Student: The target is Transcription factor Pcc1, from the Asgard group.
Target sequence: MRVNEMRVQAINSIDMTLKFQLSDSKTCNLLYDALALESGYNPNDRAQAQLKIYNNLLILEIHAKDPISARASINSFMKWIDLSLQIISITGKNKI
Starting nanobody: EVQLVESGGGLVQAGGSLRLSCVASGISIERHVLAWYRQPPGNERDWVATIVSERTKYADSVKGRFTVSRDNAKNTLYLQMNSLEPEDTATYYCWDNQNRIWGQGTLVTVSS

Predicted complex (target, then binder):
């Protein structure tokens, strides 16, 4: 996009914190276990994520170098969360 | 105050084995996403392996040769490296994803 190519000041970093309040710690732990491995750090990635858990609260922190990477990371994690909740629903509340 | 300290690196002949340790202090690593990375001489830091709880994931280049494990009682992350090749020569770093902390690194040199 030509406007972005000519800009002197572009967005160089985006820090996002998403908090998911779950109804119970069991569901929260299941989501954490399903997503944690995908939150690994790679120093060459344009977006990095940390996943933290406190009782029924799941915290997703995303650190991205540009809006495209931020959107991609959010979309990926939201898709993984949605899939994980569908699996939990199918298994009738049991661990996956 | 929070530190990760790697040890166990050294010089080893091709085909040999080494076990690296990463001792954490000032934090508990239980339930953390922990990883090993390596930086070959003159190259960027590459991902090697990740562990969280009982789940592990490995880079293709080390699958079947390296095993990551943890001992929560000792607050320690391990990397068992078998069938070492000269291409495994690198400084190995441990990483705690939750705290975004690197260790200082430990050098592994594999001679042919």
The structures and the binding outcomes we discuss are all computed; none has been measured. First substitution: V33L, in CDR1. What does the longer side chain do?

Tutor: Very little: V33L is predicted to leave binding about the same, so the starting design remains the incumbent. The binder's V33 sits against the target's helix residue A36. L33 leans instead on L37 and on Y41, in the loop after that helix. Both side chains are nonpolar, which probably explains why one greasy contact can stand in for another.

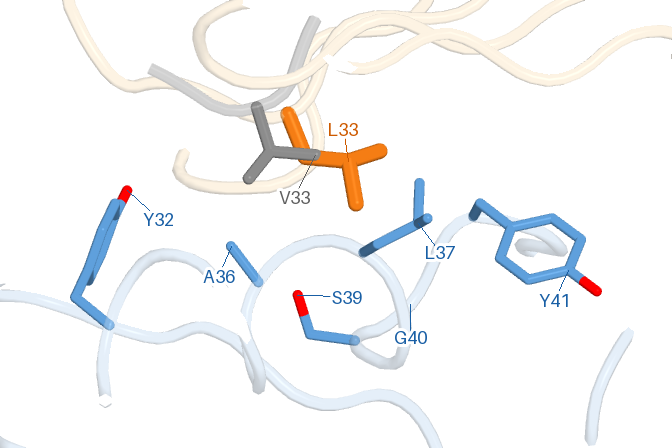
V33L on the binder, old side chain in gray and new one in orange, with target residues Y32, A36, L37, S39, G40 and Y41 in blue. In every panel, a dashed line is a polar contact in that particular model; the text counts only contacts that most of the models share.

Student: Next, a pair: V33T, with N97L in CDR3.

Tutor: This design is predicted to bind far more weakly, and the incumbent stays. N97 hydrogen-bonds through its side chain to the target backbone at S39 and A49, while V33 touches A36. With both changed, the model finds no placement it trusts, so the new contacts are unknown. Leucine cannot make N97's side-chain hydrogen bonds, a likely part of the problem, but the pair doesn't show how much each substitution matters.

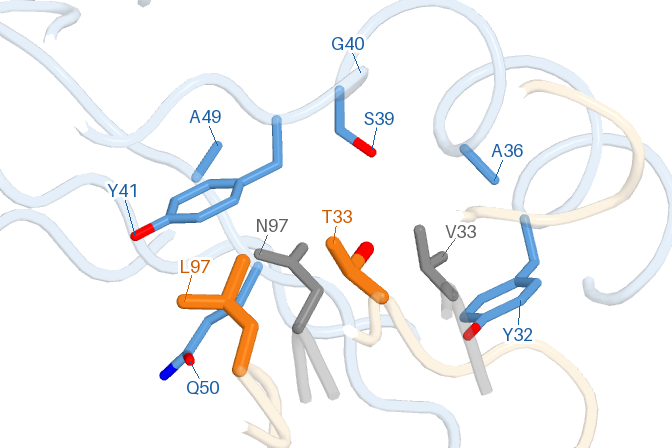
V33T and N97L on the binder, near target residues Y32, A36, S39, G40, Y41, A49 and Q50.

Student: What about H32F in CDR1 together with T50I in CDR2?

Tutor: Binding is predicted to be severely impaired, so neither is kept. H32 has only slight contact with the target's Y32, and T50 rests on L37. The modelled position of the new design is unreliable. Isoleucine ought to be at ease beside a leucine, so the contacts don't explain this result, nor do they say which substitution is to blame.

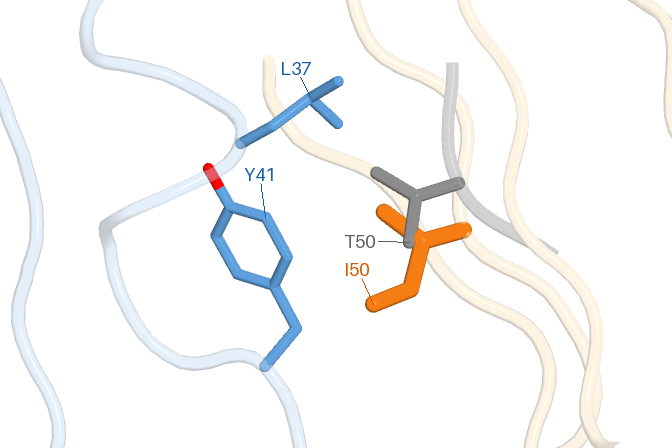
T50I on the binder, beside target residues L37 and Y41.

Student: Then R31S in CDR1 with R100Y in CDR3, two arginines replaced at once?

Tutor: That is predicted to bind far more weakly, and the starting design holds its place. R31 is busy: it hydrogen-bonds to N29, forms a salt bridge with D33, and both packs against Y32 and bonds to it through its own backbone. R100 lies across the target's strands, touching Q50 and H63 and hydrogen-bonding to H63. No dependable pose emerges for the variant. Losing two positive charges, one of them paired with D33, may well hurt, though the two effects can't be separated.

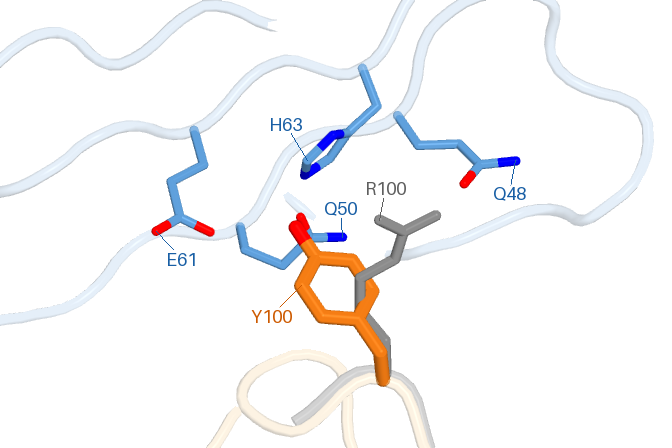
R100Y on the binder, the variant laid onto the earlier design's pose, with target residues Q48, Q50, E61 and H63.

Student: Now T56N in CDR2 and N97T in CDR3. Threonine is at least polar.

Tutor: Even so, the prediction is far weaker binding, and the incumbent is unchanged. T56 only grazes L37, whereas N97 holds the backbone of S39 and A49. The model again can't place the new design with confidence. Threonine is shorter than asparagine and lacks its amide, so it may not replace those hydrogen bonds. That makes N97T the natural suspect, but not a proven one.

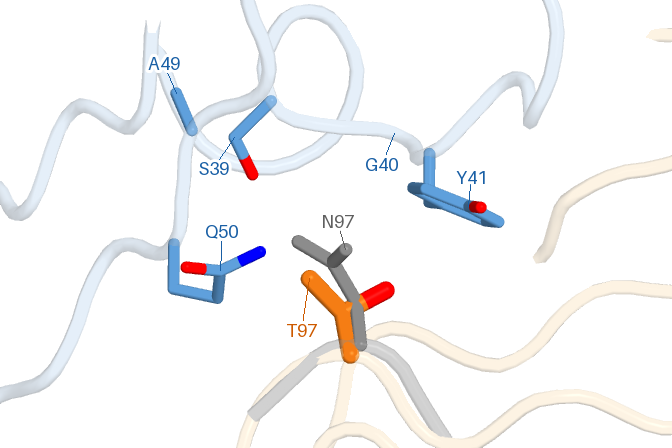
N97T on the binder, the variant laid onto the earlier design's pose, with target residues S39, G40, Y41, A49 and Q50.

Student: V52Y, in CDR2, on its own?

Tutor: V52Y is predicted to improve binding, and it becomes the new incumbent. V52 covers A36 and L37 on the target helix. Y52 keeps both, adds Y32 and D33, and hydrogen-bonds to D33. Elsewhere, the framework residue Y37 loses its contact with P43. A larger aromatic ring with a hydroxyl plausibly suits a surface that mixes nonpolar residues with an acid.

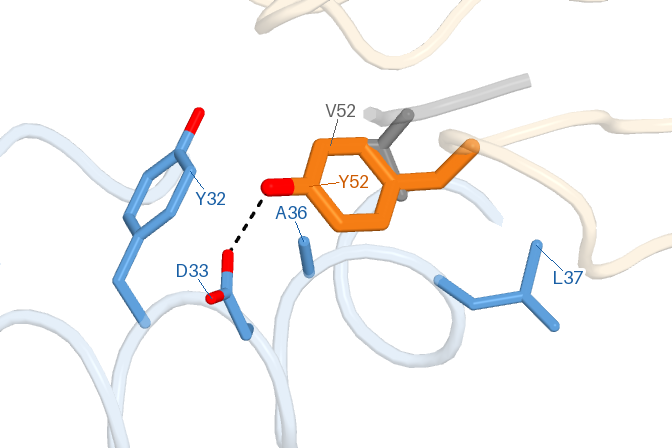
V52Y on the binder, near target residues Y32, D33, A36 and L37.

Student: From that design, A35R in CDR1 and S53R in CDR2, so two new arginines?

Tutor: The pair is predicted to impair binding badly, and the Y52 design stays. Neither A35 nor S53 has a steady contact with the target. Afterwards R35 hydrogen-bonds to the backbone of S39 and G40 and lies against Y41, while R53 forms a salt bridge with D33. Those look like gains, yet the whole binder shifts on the target. The listed contacts alone don't account for the drop.

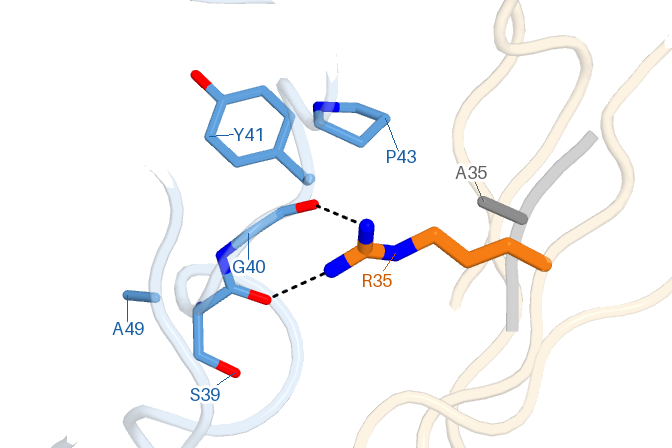
A35R on the binder, near target residues S39, G40, Y41, P43 and A49.

Student: V33T again, this time with Y52V?

Tutor: Far weaker binding is predicted, so the incumbent keeps V33 and Y52. T33 hardly meets Y32 and A36, where V33 had packed on A36 and G40. V52 still covers A36 and L37 but gives up Y32 and D33. T50 and K57 both come away from L37, K57 loses its salt bridge with E38, and N97 gains a contact with Q50. Since Y52V merely restores the starting residue, this is the starting design plus V33T. The size of the drop therefore leans toward threonine, whose polar hydroxyl seems a poor match for A36.

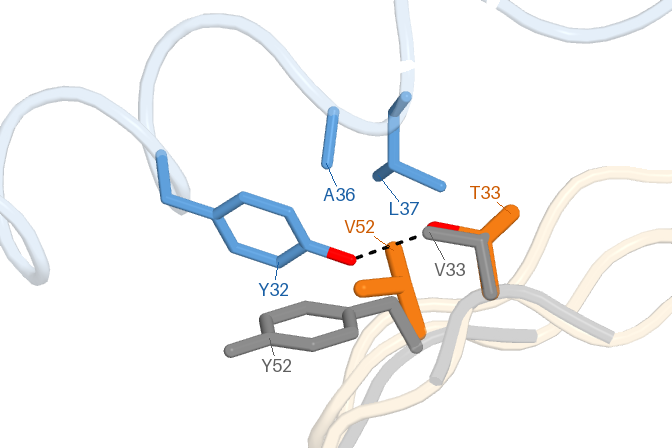
V33T and Y52V on the binder, the old binder laid onto the new pose, with target residues Y32, A36 and L37.

Student: And S53R by itself?

Tutor: No real change is predicted, and the incumbent stays as it is. S53 had no steady contact, while R53 forms a salt bridge with D33. Opposite charges attract, but D33 already has binder partners, so one more may add little here.

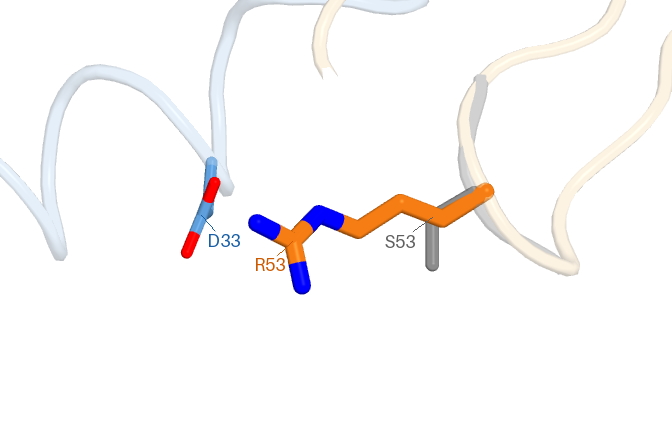
S53R on the binder, beside target residue D33.

Student: V33I, then? It is nonpolar, like the leucine.

Tutor: Despite that, V33I is predicted to bind far more weakly, and V33 remains. I33 touches Y32 and A36, N97 picks up Q50 and the backbone of L51, and W47 bonds to the backbone of G40. The one listed loss is Y52's contact with L37. That seems too small to explain such a fall, so the cause stays open. The leucine result came with V52 alongside, not Y52, so the two aren't strictly comparable.

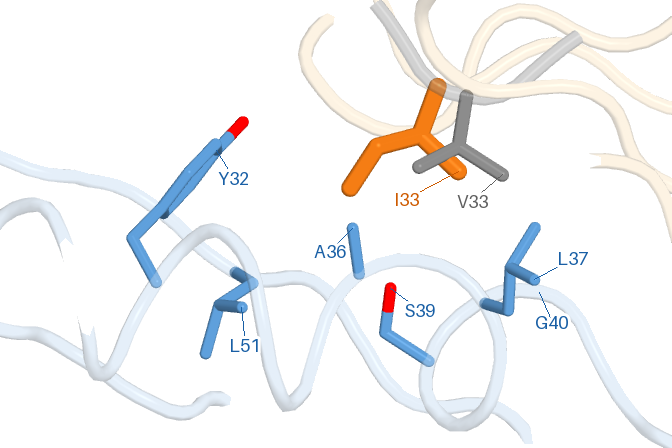
V33I on the binder, near target residues Y32, A36, L37, S39, G40 and L51.

Student: N97D changes only an amide to an acid. Does that matter?

Tutor: A great deal: binding is predicted to be far weaker, and N97 is retained. In the incumbent it hydrogen-bonds to the backbone of S39 and A49 and packs against G40. With D97 the model gives no pose worth reading. This substitution stands alone, so the loss belongs to it. The likeliest reason is the negative charge, which replaces a neutral amide.

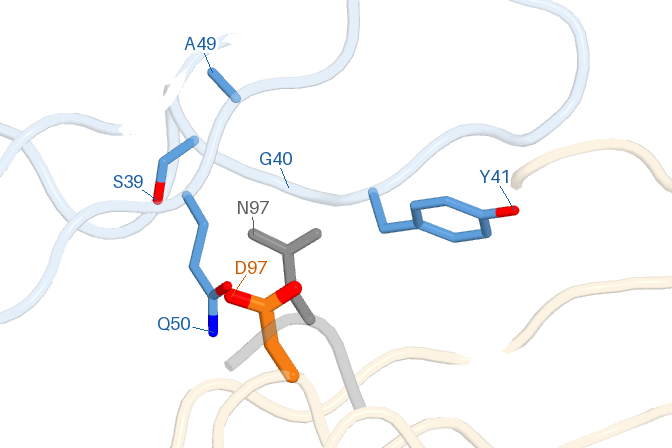
N97D on the binder, near target residues S39, G40, Y41, A49 and Q50.

Student: R31I, also alone?

Tutor: It too is predicted to impair binding severely, leaving the incumbent in place. R31 hydrogen-bonds to N29, packs on Y32 and reaches Y32 through its backbone as well. Isoleucine's side chain has neither charge nor any hydrogen-bonding group, so the N29 bond presumably goes. The new pose is too uncertain to show what replaces it.

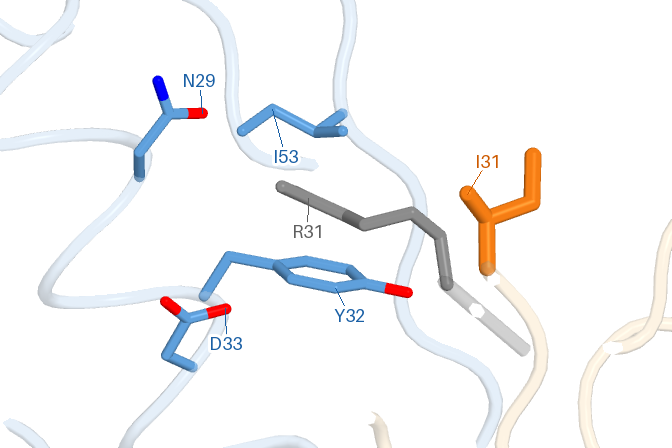
R31I on the binder, near target residues N29, Y32, D33 and I53.

Student: I51F with Y52R, both in CDR2?

Tutor: This design is predicted to bind much more weakly, and it is dropped. I51 makes only marginal contact with L37, while Y52 spans Y32, D33, A36 and L37. The variant has no reliable modelled position. Arginine could in principle pair with D33, but its charge may fit poorly beside A36 and L37. The added bulk of F51 could equally be at fault.

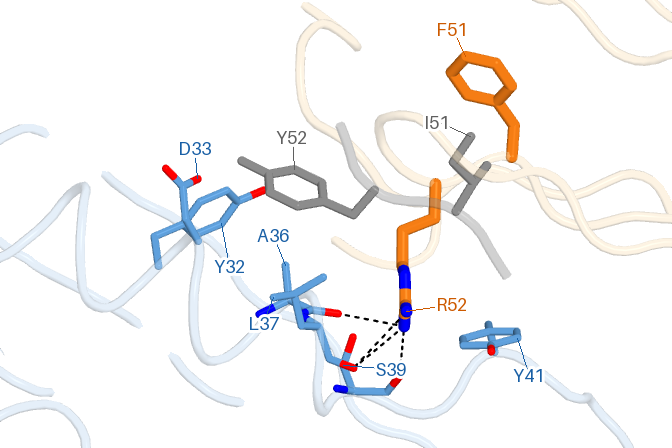
I51F and Y52R on the binder, near target residues Y32, D33, A36, L37, S39 and Y41.

Student: A35R returns, now with Q98W in CDR3.

Tutor: Together they are predicted to bind more tightly, and both carry forward into a new incumbent. R35 hydrogen-bonds to S39 and to the backbone of G40, and packs on Y41. W98 trades Q98's hydrogen bond to Y32 for broad contact with Y32, K52, I53 and Y54. Y37 gains Y41 and P43, while T50 loses L37 and K57 loses E38 and Y41. Tryptophan's large aromatic surface probably suits this strand, though the pair doesn't divide the credit.

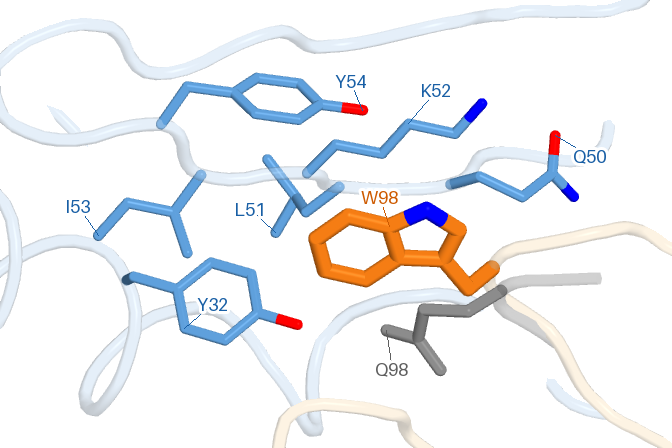
Q98W on the binder, near target residues Y32, Q50, L51, K52, I53 and Y54.

Student: Y52V with S53R, on top of that?

Tutor: The pair is predicted to improve binding again, so the incumbent now carries V52 and R53. V52 still touches Y32, D33, A36 and L37, without the hydrogen bond to D33. R53 packs on N29 and forms a salt bridge with D33. R31 gives up its own salt bridge with D33 and its packing on Y32, V33 gains Y32, and K57 bonds to the backbone of L37. Perhaps R53's charge makes up for the lost tyrosine hydroxyl, but the substitutions came together.

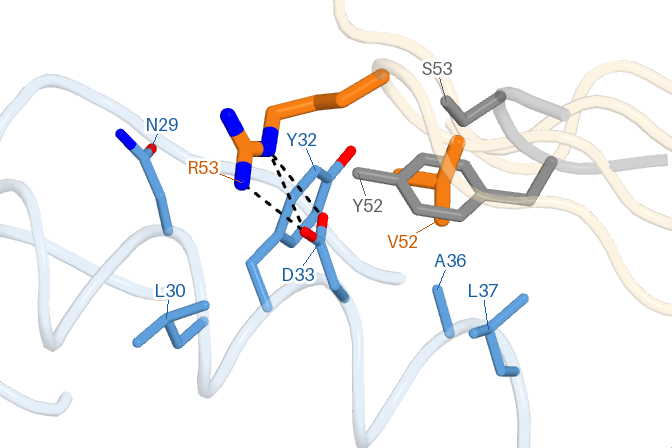
Y52V and S53R on the binder, near target residues N29, L30, Y32, D33, A36 and L37.

Student: V52I, one carbon more?

Tutor: V52I is predicted to bind more weakly, so V52 stays. I52 meets the same four target residues, but R53 loses N29 and K57 loses its bond to the backbone of L37. The extra bulk may disturb these neighbours.

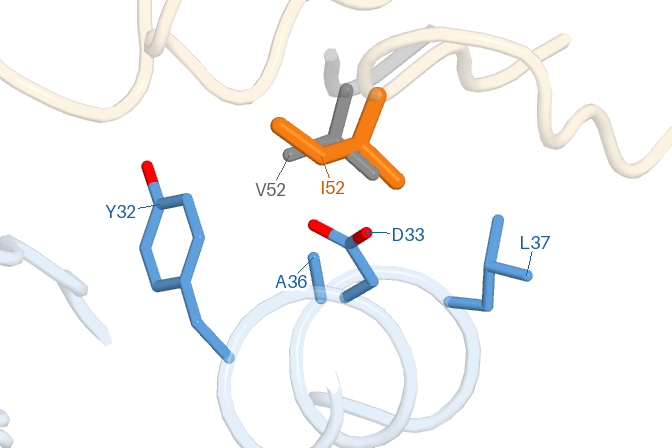
V52I on the binder, near target residues Y32, D33, A36 and L37.

Student: So which design is best overall?

Tutor: The incumbent, which differs from the start by A35R, S53R and Q98W. It is predicted to bind far more tightly than the starting design.
Best design: EVQLVESGGGLVQAGGSLRLSCVASGISIERHVLRWYRQPPGNERDWVATIVRERTKYADSVKGRFTVSRDNAKNTLYLQMNSLEPEDTATYYCWDNWNRIWGQGTLVTVSS

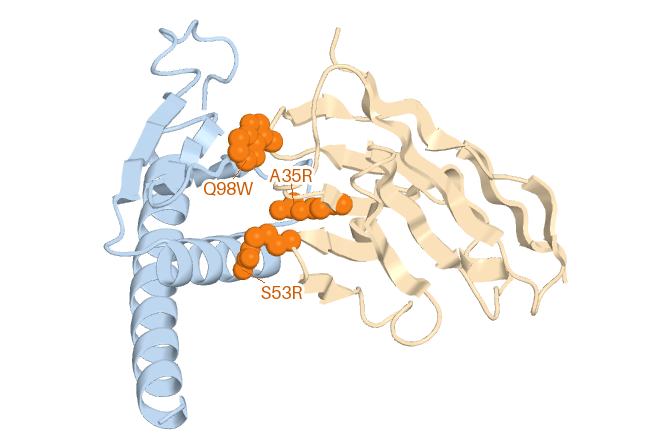
The whole final complex, target in pale blue and binder in pale orange, with the side chains that differ from the start as orange spheres.

Student: What does this target want from a binder?

Tutor: The predictions favor matching each patch. Around N29 and D33, they favor positive, hydrogen-bonding side chains. Keep R31, since isoleucine alone was costly. R53 is worth trying but depends on context: neutral alone, poor with A35R, favorable with Y52V once R35 and W98 were present.

Against A36 and L37, position 33 wants valine. Leucine was tolerated in the starting design, isoleucine was not in a later one, and threonine appeared only in losing designs. Position 52 also wants an uncharged side chain with nonpolar surface: tyrosine helped early and valine served later, while isoleucine was worse and arginine failed alongside I51F.

Keep N97 for the backbone of the strand. Aspartate failed alone, and leucine and threonine failed in pairs. Next to it, a broad aromatic such as W98 looks favorable over K52, I53 and Y54, and R35 may help near S39 and Y41, though their shared gain was never split. R100, by Q50 and H63, is best left alone, as its only replacement came in a losing pair.

Above all, avoid judging a substitution by its new contacts alone: several designs gained contacts and were still predicted to bind more weakly.